# Designing a minibinder for a Flavobacteriaceae nucleotidyltransferase family protein

The target is a nucleotidyltransferase family protein from Flavobacteriaceae.

Target sequence: METLAIAKGLKLNDCWVGAGLIRNAVWDSLHQIKTTKRNDIDVVFFDATTLSEALEKEIEAKLIQINPNVKWSVKNQARMHLRNNHKQYSNTENAISYWPETATAIAARLNPNEEIEILAPHGLNDLFNLVVAPTPNFDWNMFQERIEEKQWKKQWKNLKVIQTKEKK

Starting binder sequence: NDDELRKLIQEGVQNASKSQPKGPPVRFVGNFDKIDPSNPNYDLIRKLQERKKEFEKRSSDDDDDDESFTIKILLTLLIAKLLQQ

Predicted complex (target, then binder):
Amino acid sequence: METLAIAKGLKLNDCWVGAGLIRNAVWDSLHQIKTTKRNDIDVVFFDATTLSEALEKEIEAKLIQINPNVKWSVKNQARMHLRNNHKQYSNTENAISYWPETATAIAARLNPNEEIEILAPHGLNDLFNLVVAPTPNFDWNMFQERIEEKQWKKQWKNLKVIQTKEKK
Amino acid sequence: NDDELRKLIQEGVQNASKSQPKGPPVRFVGNFDKIDPSNPNYDLIRKLQERKKEFEKRSSDDDDDDESFTIKILLTLLIAKLLQQ
């Protein structure tokens, strides 16, 4: 069953599939790497009426039953401001705008007409230009630490990691 | 068939990577009726749309895999990006 169709079937409010799965597909293509099976899938949604982490874990458990070969992450963006020490987000798009990198702050879903919808609050230019830059409000030291941990240039050698904190 | 799709995606990627850093926010739905004929990527966008429709039609027959998802997403992203140029 297709990943977007599975996520739509959850019937969660303002629900999207995002982040690394989409970014990696573009980076693979730009490096002419054959796409390999992905086992990390991020499902994000926004529902301020329920802020339960237990609900997220229940949904993850159901997704694992559907496809146990995938590492599912389900996160209600309405509760993520507490973890990130931000003001409360207004919707999933707003929450995505604070994700670590502009190339990672991208999501997709199936709309009611079975059409693919793309959401990229910081646009697609950095992604297609292989630029790895923090989103405007993401902490610079956390960005540098994340890039050091990820070691993305080992797989995608042409990535252009921003080395200097951008002034506003 | 698959070779033609791969070549078309590569052409799309090459044209999409000619843009400035960052760029405007994107909210895009993959179904639209018209493409502005004055868009410098008009022919390429039309070809990408035709191949996307063909690919979606084939994969709706319950052949669910990660490669099919990746290709559908990539085609949609390319169309969205090229429409902005």

All structures and changes in binding described here are computed, and none is measured.

Trial 1. The binder receives G23D and F69M. Loop residue G23 only grazes the target, while F69, in the third helix, rests against target T3, L4 and L21. The result is a better predicted binder and becomes the best design so far. D23 hydrogen-bonds to the backbone of target L124 and N125, and M69 lies against target E2 and L4. Either the new polar anchor or methionine's flexibility could be responsible.

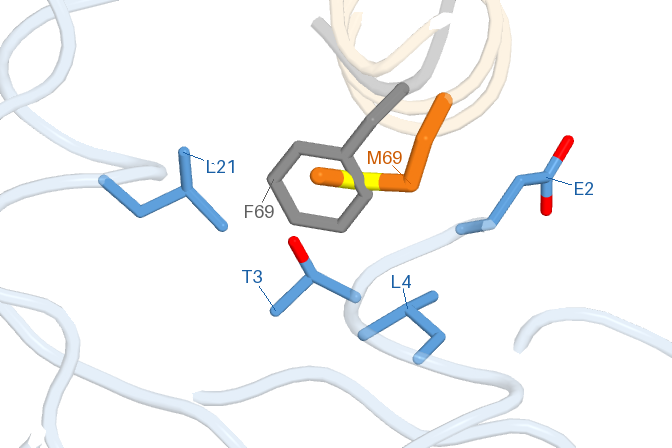
F69M near target E2, T3, L4 and L21, with the old side chain gray, the new one orange and target residues blue. These views use one predicted model apiece and draw its polar contacts as dashes; the text goes by what most predictions agree on, which may be fewer bonds.

Trial 2. I9A and K22R are combined with L77I. Binder I9 brushes target S29, the K22 backbone bonds to target N125, and L77, in the third helix, contacts target I22, I118 and L124. Predicted binding is weaker, and the substitutions are dropped. R22 loses the backbone bond, and I77 exchanges target I22 for F128. Isoleucine branches closer to the backbone than leucine and may fit this hydrophobic patch less well.

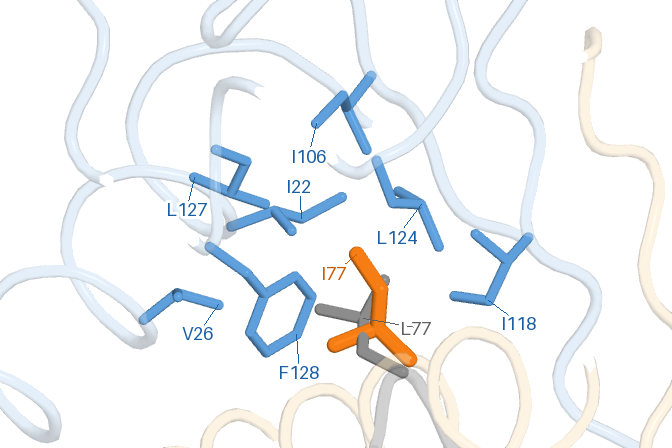
L77I among target I22, V26, I106, I118, L124, L127 and F128.

Trial 3. The substitutions are D65S and K81Q. Binder D65 skims target E2, while K81 lies against target L124 and F128 and hydrogen-bonds to N125. Predicted binding is essentially unchanged, so neither is kept. Q81 preserves those contacts and S65 remains peripheral, which suggests that neither original charge is essential.

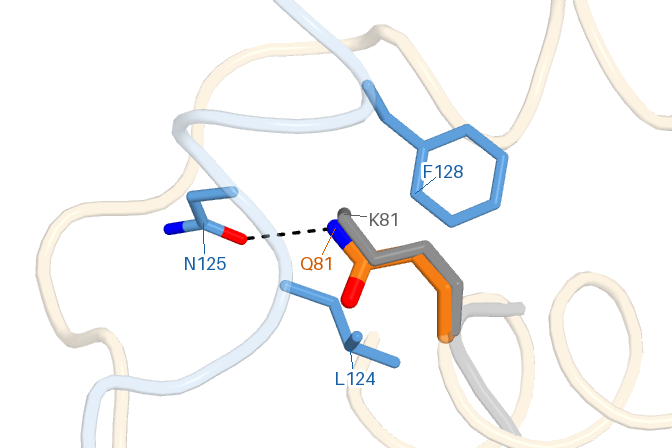
K81Q beside target L124, N125 and F128.

Trial 4. Q10L and K72M replace polar side chains with hydrophobic ones. Q10, in the first helix, hydrogen-bonds to target S29, and K72, in the third, forms a salt bridge with target E2. The pair is computed to be unfavorable and is set aside. L10 now meets target Q32, and M72 meets target M1 and I116. This packing apparently does not repay the lost polar bonds.

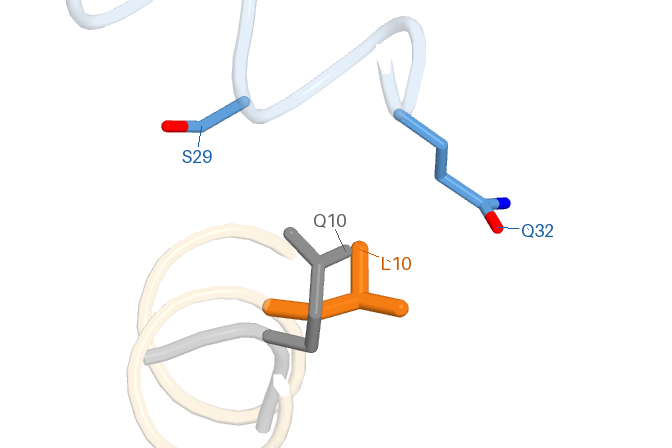
Q10L near target S29 and Q32.

Trial 5. F28N, D64M and L78W enter together. F28, on the binder's strand, pairs backbone to backbone with target I118, while D64 contacts target M1 and L78 contacts target F128. The design is a far poorer predicted binder and is discarded. No reliable bound arrangement emerges, so contacts cannot explain the result. Asparagine may unsettle the strand, or tryptophan may crowd the interface.

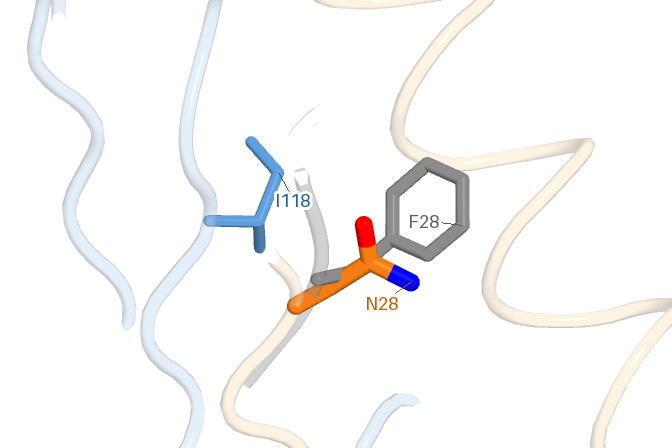
F28N shown with target I118.

Trial 6. The binder takes V13Y, S17N and G30L. In the first helix, V13 contacts target L30 and S17 lightly touches target F128 and N129, while G30, just past the strand, makes a backbone bond with target I116. This variant is expected to be a weaker binder and is not retained. Y13 gains a hydrogen bond to target S29 and contact with F128, but L30 of the binder loses its hold on the target. The strand's end may need a backbone shape that glycine adopts most easily.

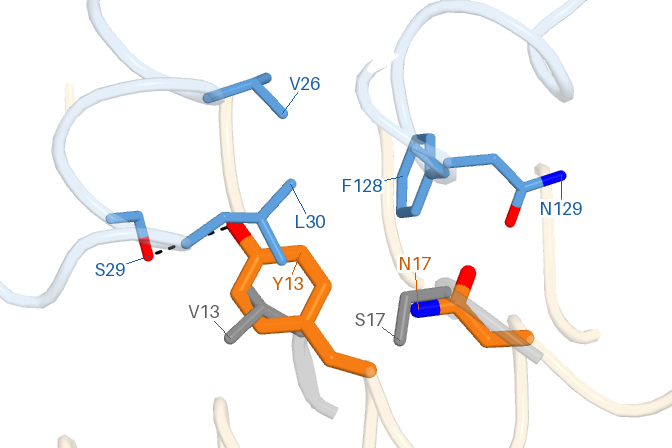
V13Y and S17N near target V26, S29, L30, F128 and N129.

Trial 7. R6E and D62G, at positions without lasting target contact, accompany V26K. Binder V26, just before the strand, bonds through its backbone to target A120 and leans on L124. Predicted binding is stronger, and all three are carried forward. K26 keeps the backbone bond and lies against target P121, while binder F28 gains packing with target I118. Lysine's long chain may seat the strand better, though the distant substitutions could also contribute.

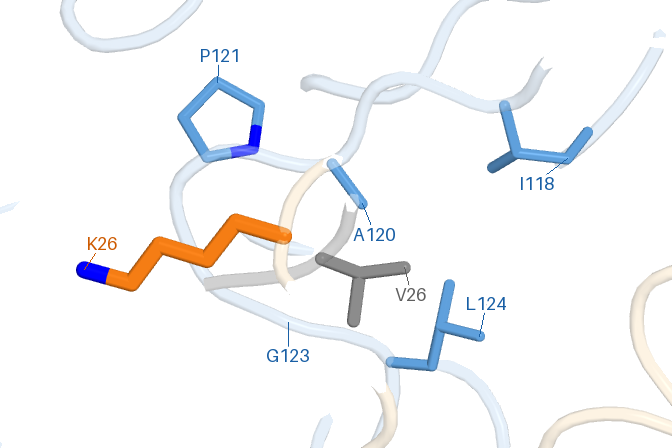
V26K beside target I118, A120, P121, G123 and L124.

Trial 8. This trial combines V13F, Q20K, K72R and K81Q. Binder V13 touches target S29 and L30, and Q20 has no persistent partner. K72 pairs with target E2, and K81 contacts target L124, N125 and F128. The set is computed to be favorable, giving a new best design so far. F13 spreads across target V26, S29, L30 and F128, while R72 trades the salt bridge for a bond to the target E114 backbone and packing on I116. Fuller coverage of hydrophobic surface plausibly helps, although no substitution is isolated.

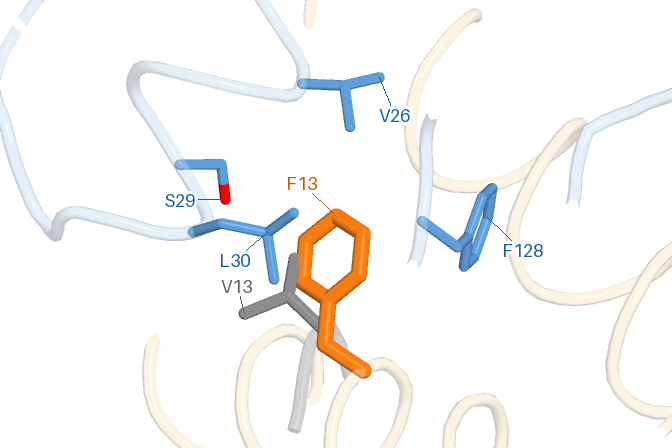
V13F beside target V26, S29, L30 and F128.

Trial 9. K26L, M69L and L74W are made together. Binder K26 rests on target P121, M69 spans target L4, L110 and I116, and L74, in the third helix, sits against target A25, V26 and S29. Predicted binding is much weaker, and none is adopted. L26 loses the proline contact, L69 retains only target L4, and W74 scarcely engages the target. Leucine probably lacks methionine's reach, and tryptophan may be too bulky to lie between the helices.

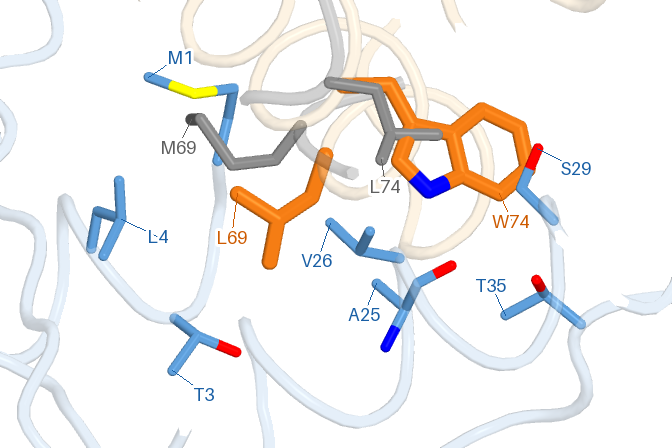
M69L and L74W with target M1, T3, L4, A25, V26, S29 and T35.

Trial 10. S19Y and S60R are joined by D65S. Binder S19 and S60 have no regular target partners, and D65 only brushes target E2. The outcome is a better predicted binder, which becomes the best design so far. The new side chains hardly touch the target, but neighboring binder D64 gains a backbone bond with target E2. The contacts offer little further explanation, and D65S was also part of the neutral pair in trial 3.

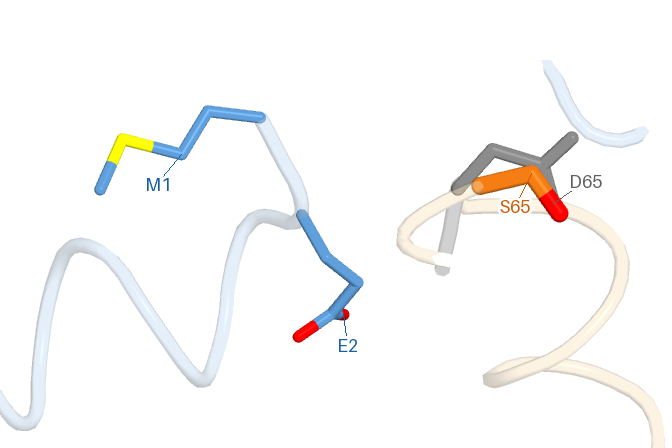
D65S near target M1 and E2.

Trial 11. The substitutions are F13L, K26L, G30A and D64N. Binder F13 covers target V26, S29, L30 and F128, while K26, G30 and D64 make backbone bonds with target A120, I116 and E2, respectively. The combination is computed to be strongly unfavorable and is abandoned. All those backbone bonds disappear, and L13 no longer reaches target V26. Loosening at both ends of the binder's strand is a likely cause.

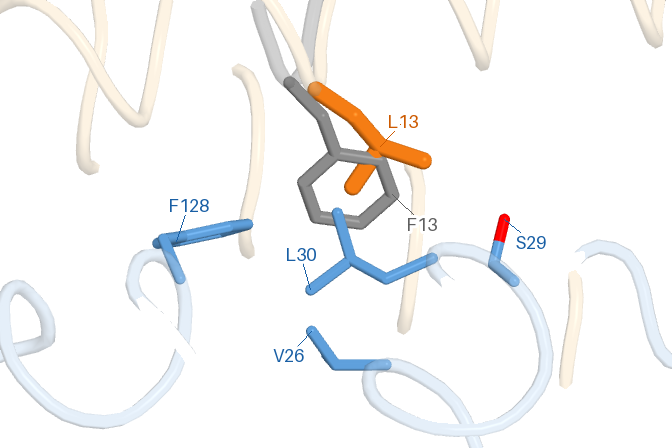
F13L beside target V26, S29, L30 and F128.

Trial 12. E6K, F13W, D64L and L78Y are introduced. Binder E6 grazes target S29 and Q32, F13 and L78 both contact target F128, and D64 bonds to the target E2 backbone. The design is expected to be a weaker binder and is dropped. W13 shifts from target V26 and S29 toward N129, and L64 loses the backbone bond. Y78 hydrogen-bonds to target S29 while binder Q10 ceases to, so the larger rings may displace the first helix.

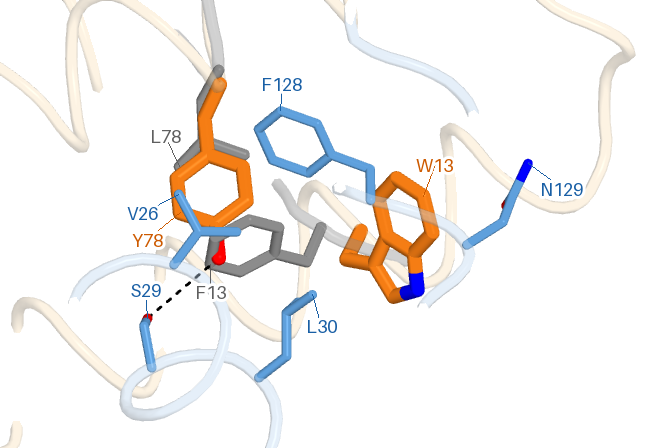
F13W and L78Y among target V26, S29, L30, F128 and N129.

Trial 13. The binder receives S17R, K26Q and V29W. S17 lies at the fringe of target F128 and N129, K26 engages target A120 and P121, and strand residue V29 rests on target E115 and E117. Predicted binding is weaker, leaving the best design so far in place. Q26 keeps lysine's contacts but lacks its charge, and W29 loses target E115. R17 bonds to the target F128 backbone but approaches K160, where repulsion may offset that gain.

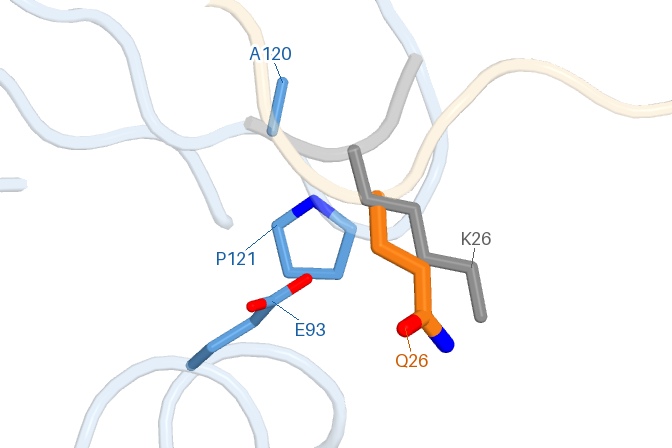
K26Q near target E93, A120 and P121.

Trial 14. N15E and S17G alter the first helix, and L78A the third. Binder N15 has no stable target contact, S17 skims target F128 and N129, and L78 leans on F128. The set is computed to be about neutral and is not carried forward. A78 largely gives up its packing, while the G17 backbone bonds to target N129. Either the leucine contributes little or gains elsewhere compensate.

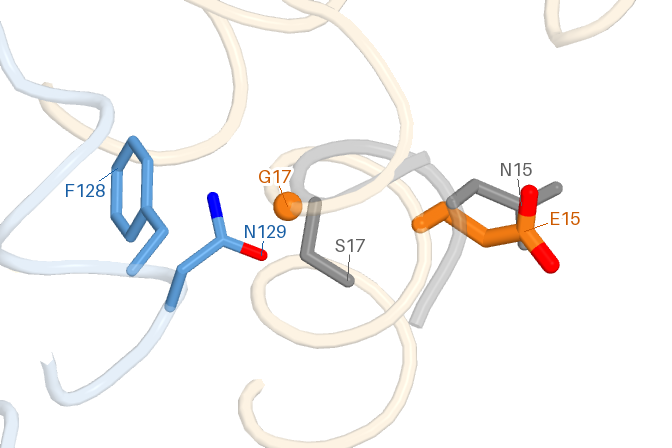
S17G and N15E shown with target F128 and N129.

Trial 15. G30Y is paired with M69W. Binder G30 makes its backbone bond with target I116, and M69 contacts target E2, L4, L110 and I116. A much poorer predicted binder results, and both are discarded. Y30 loses the bond, as leucine and alanine did at this position, and W69 keeps only target E2. A rigid, bulky ring seems unable to follow the path that methionine takes.

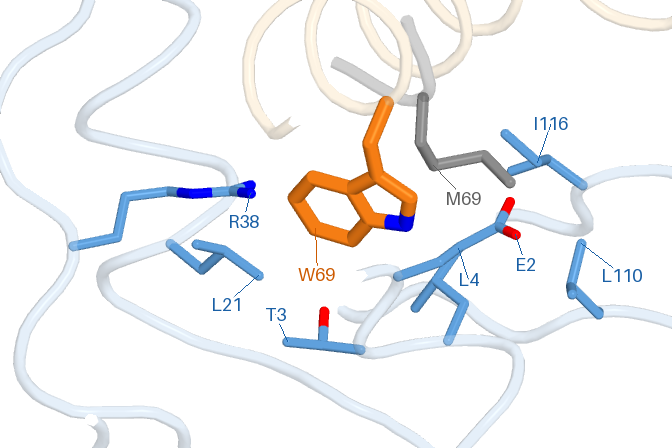
M69W with target E2, T3, L4, L21, R38, L110 and I116.

Trial 16. S17G returns, now with K22P. Binder S17 lightly touches target F128 and N129, and loop residue K22 by now has no lasting contact. The pair is computed to be unfavorable and is not kept. G17 only grazes target N129, P22 finds no partner, and binder K20 loses contact with target N125. Proline may constrain the loop awkwardly, although glycine could also destabilize the helix.

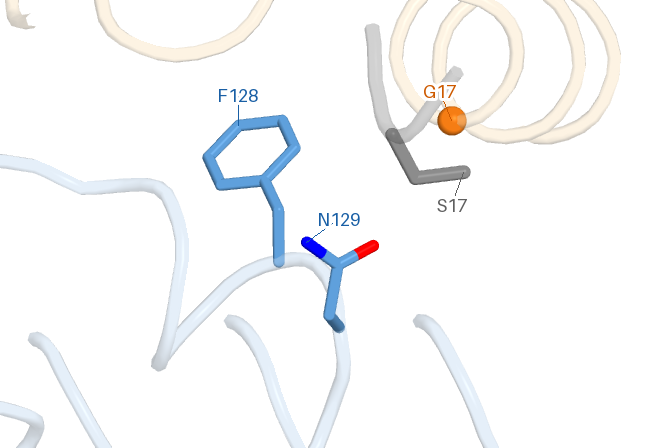
S17G near target F128 and N129.

Trial 17. K26A, T76V and L77D are applied together. Binder K26 engages target A120 and P121, T76 brushes target I116 and I118, and L77 nestles against target I118, L124 and F128. Predicted binding is far weaker, and the set is rejected. The binder shifts on the target, A26 loses target P121, and V76 and D77 make little or no contact. Placing a carboxylate against a hydrophobic patch is probably costly, since it must shed water without gaining a partner.

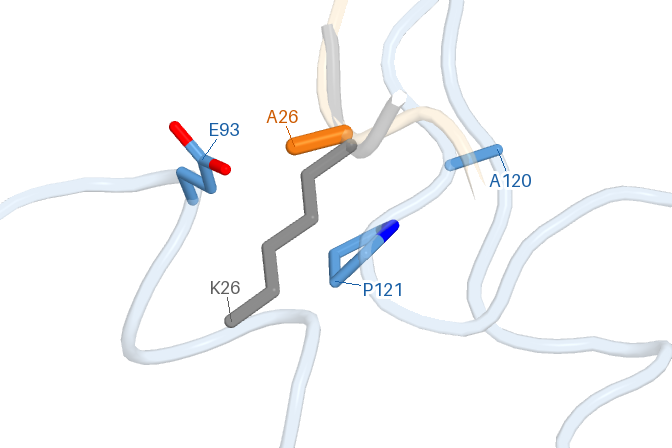
K26A near target E93, A120 and P121.

The best design overall comes from trial 10 and carries the substitutions of trials 1, 7, 8 and 10. It is expected to be a much stronger binder than the starting design.

Final binder sequence: NDDELEKLIQEGFQNASKYKPKDPPKRFVGNFDKIDPSNPNYDLIRKLQERKKEFEKRSRDGDDSDESMTIRILLTLLIAQLLQQ

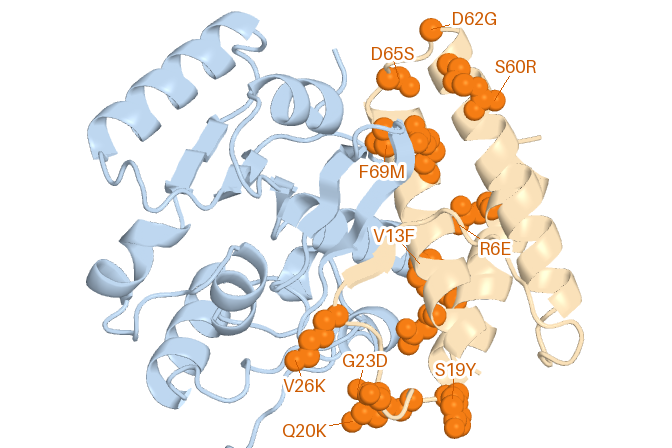
The final complex, with the target pale blue, the binder pale orange and side chains that differ from the start as orange spheres.

The predictions favor a binder whose positions 26, 28 and 30 pair through the backbone with target A120, I118 and I116. The preferred residues are lysine at 26, phenylalanine at 28 and glycine at 30, with R27 forming a salt bridge to target E117. On the binder's helices, they favor phenylalanine at 13 against target V26, L30 and F128, flexible methionine at 69 reaching target L4, L110 and I116, and leucines at 74 and 77. Polar binder residues complete the interface: Q10 bonds to target S29, D66 to T3 and R38, and R72 to the E114 backbone.

The predictions argue against any replacement tried for binder G30, tryptophan at 13, 29, 69, 74 or 78, a negative charge at 77, and trading polar bonds for hydrophobic contact at 10 and 72. Because every trial changes several residues, these preferences are inferences, best supported where a pattern recurs, as at binder positions 26, 30 and 69.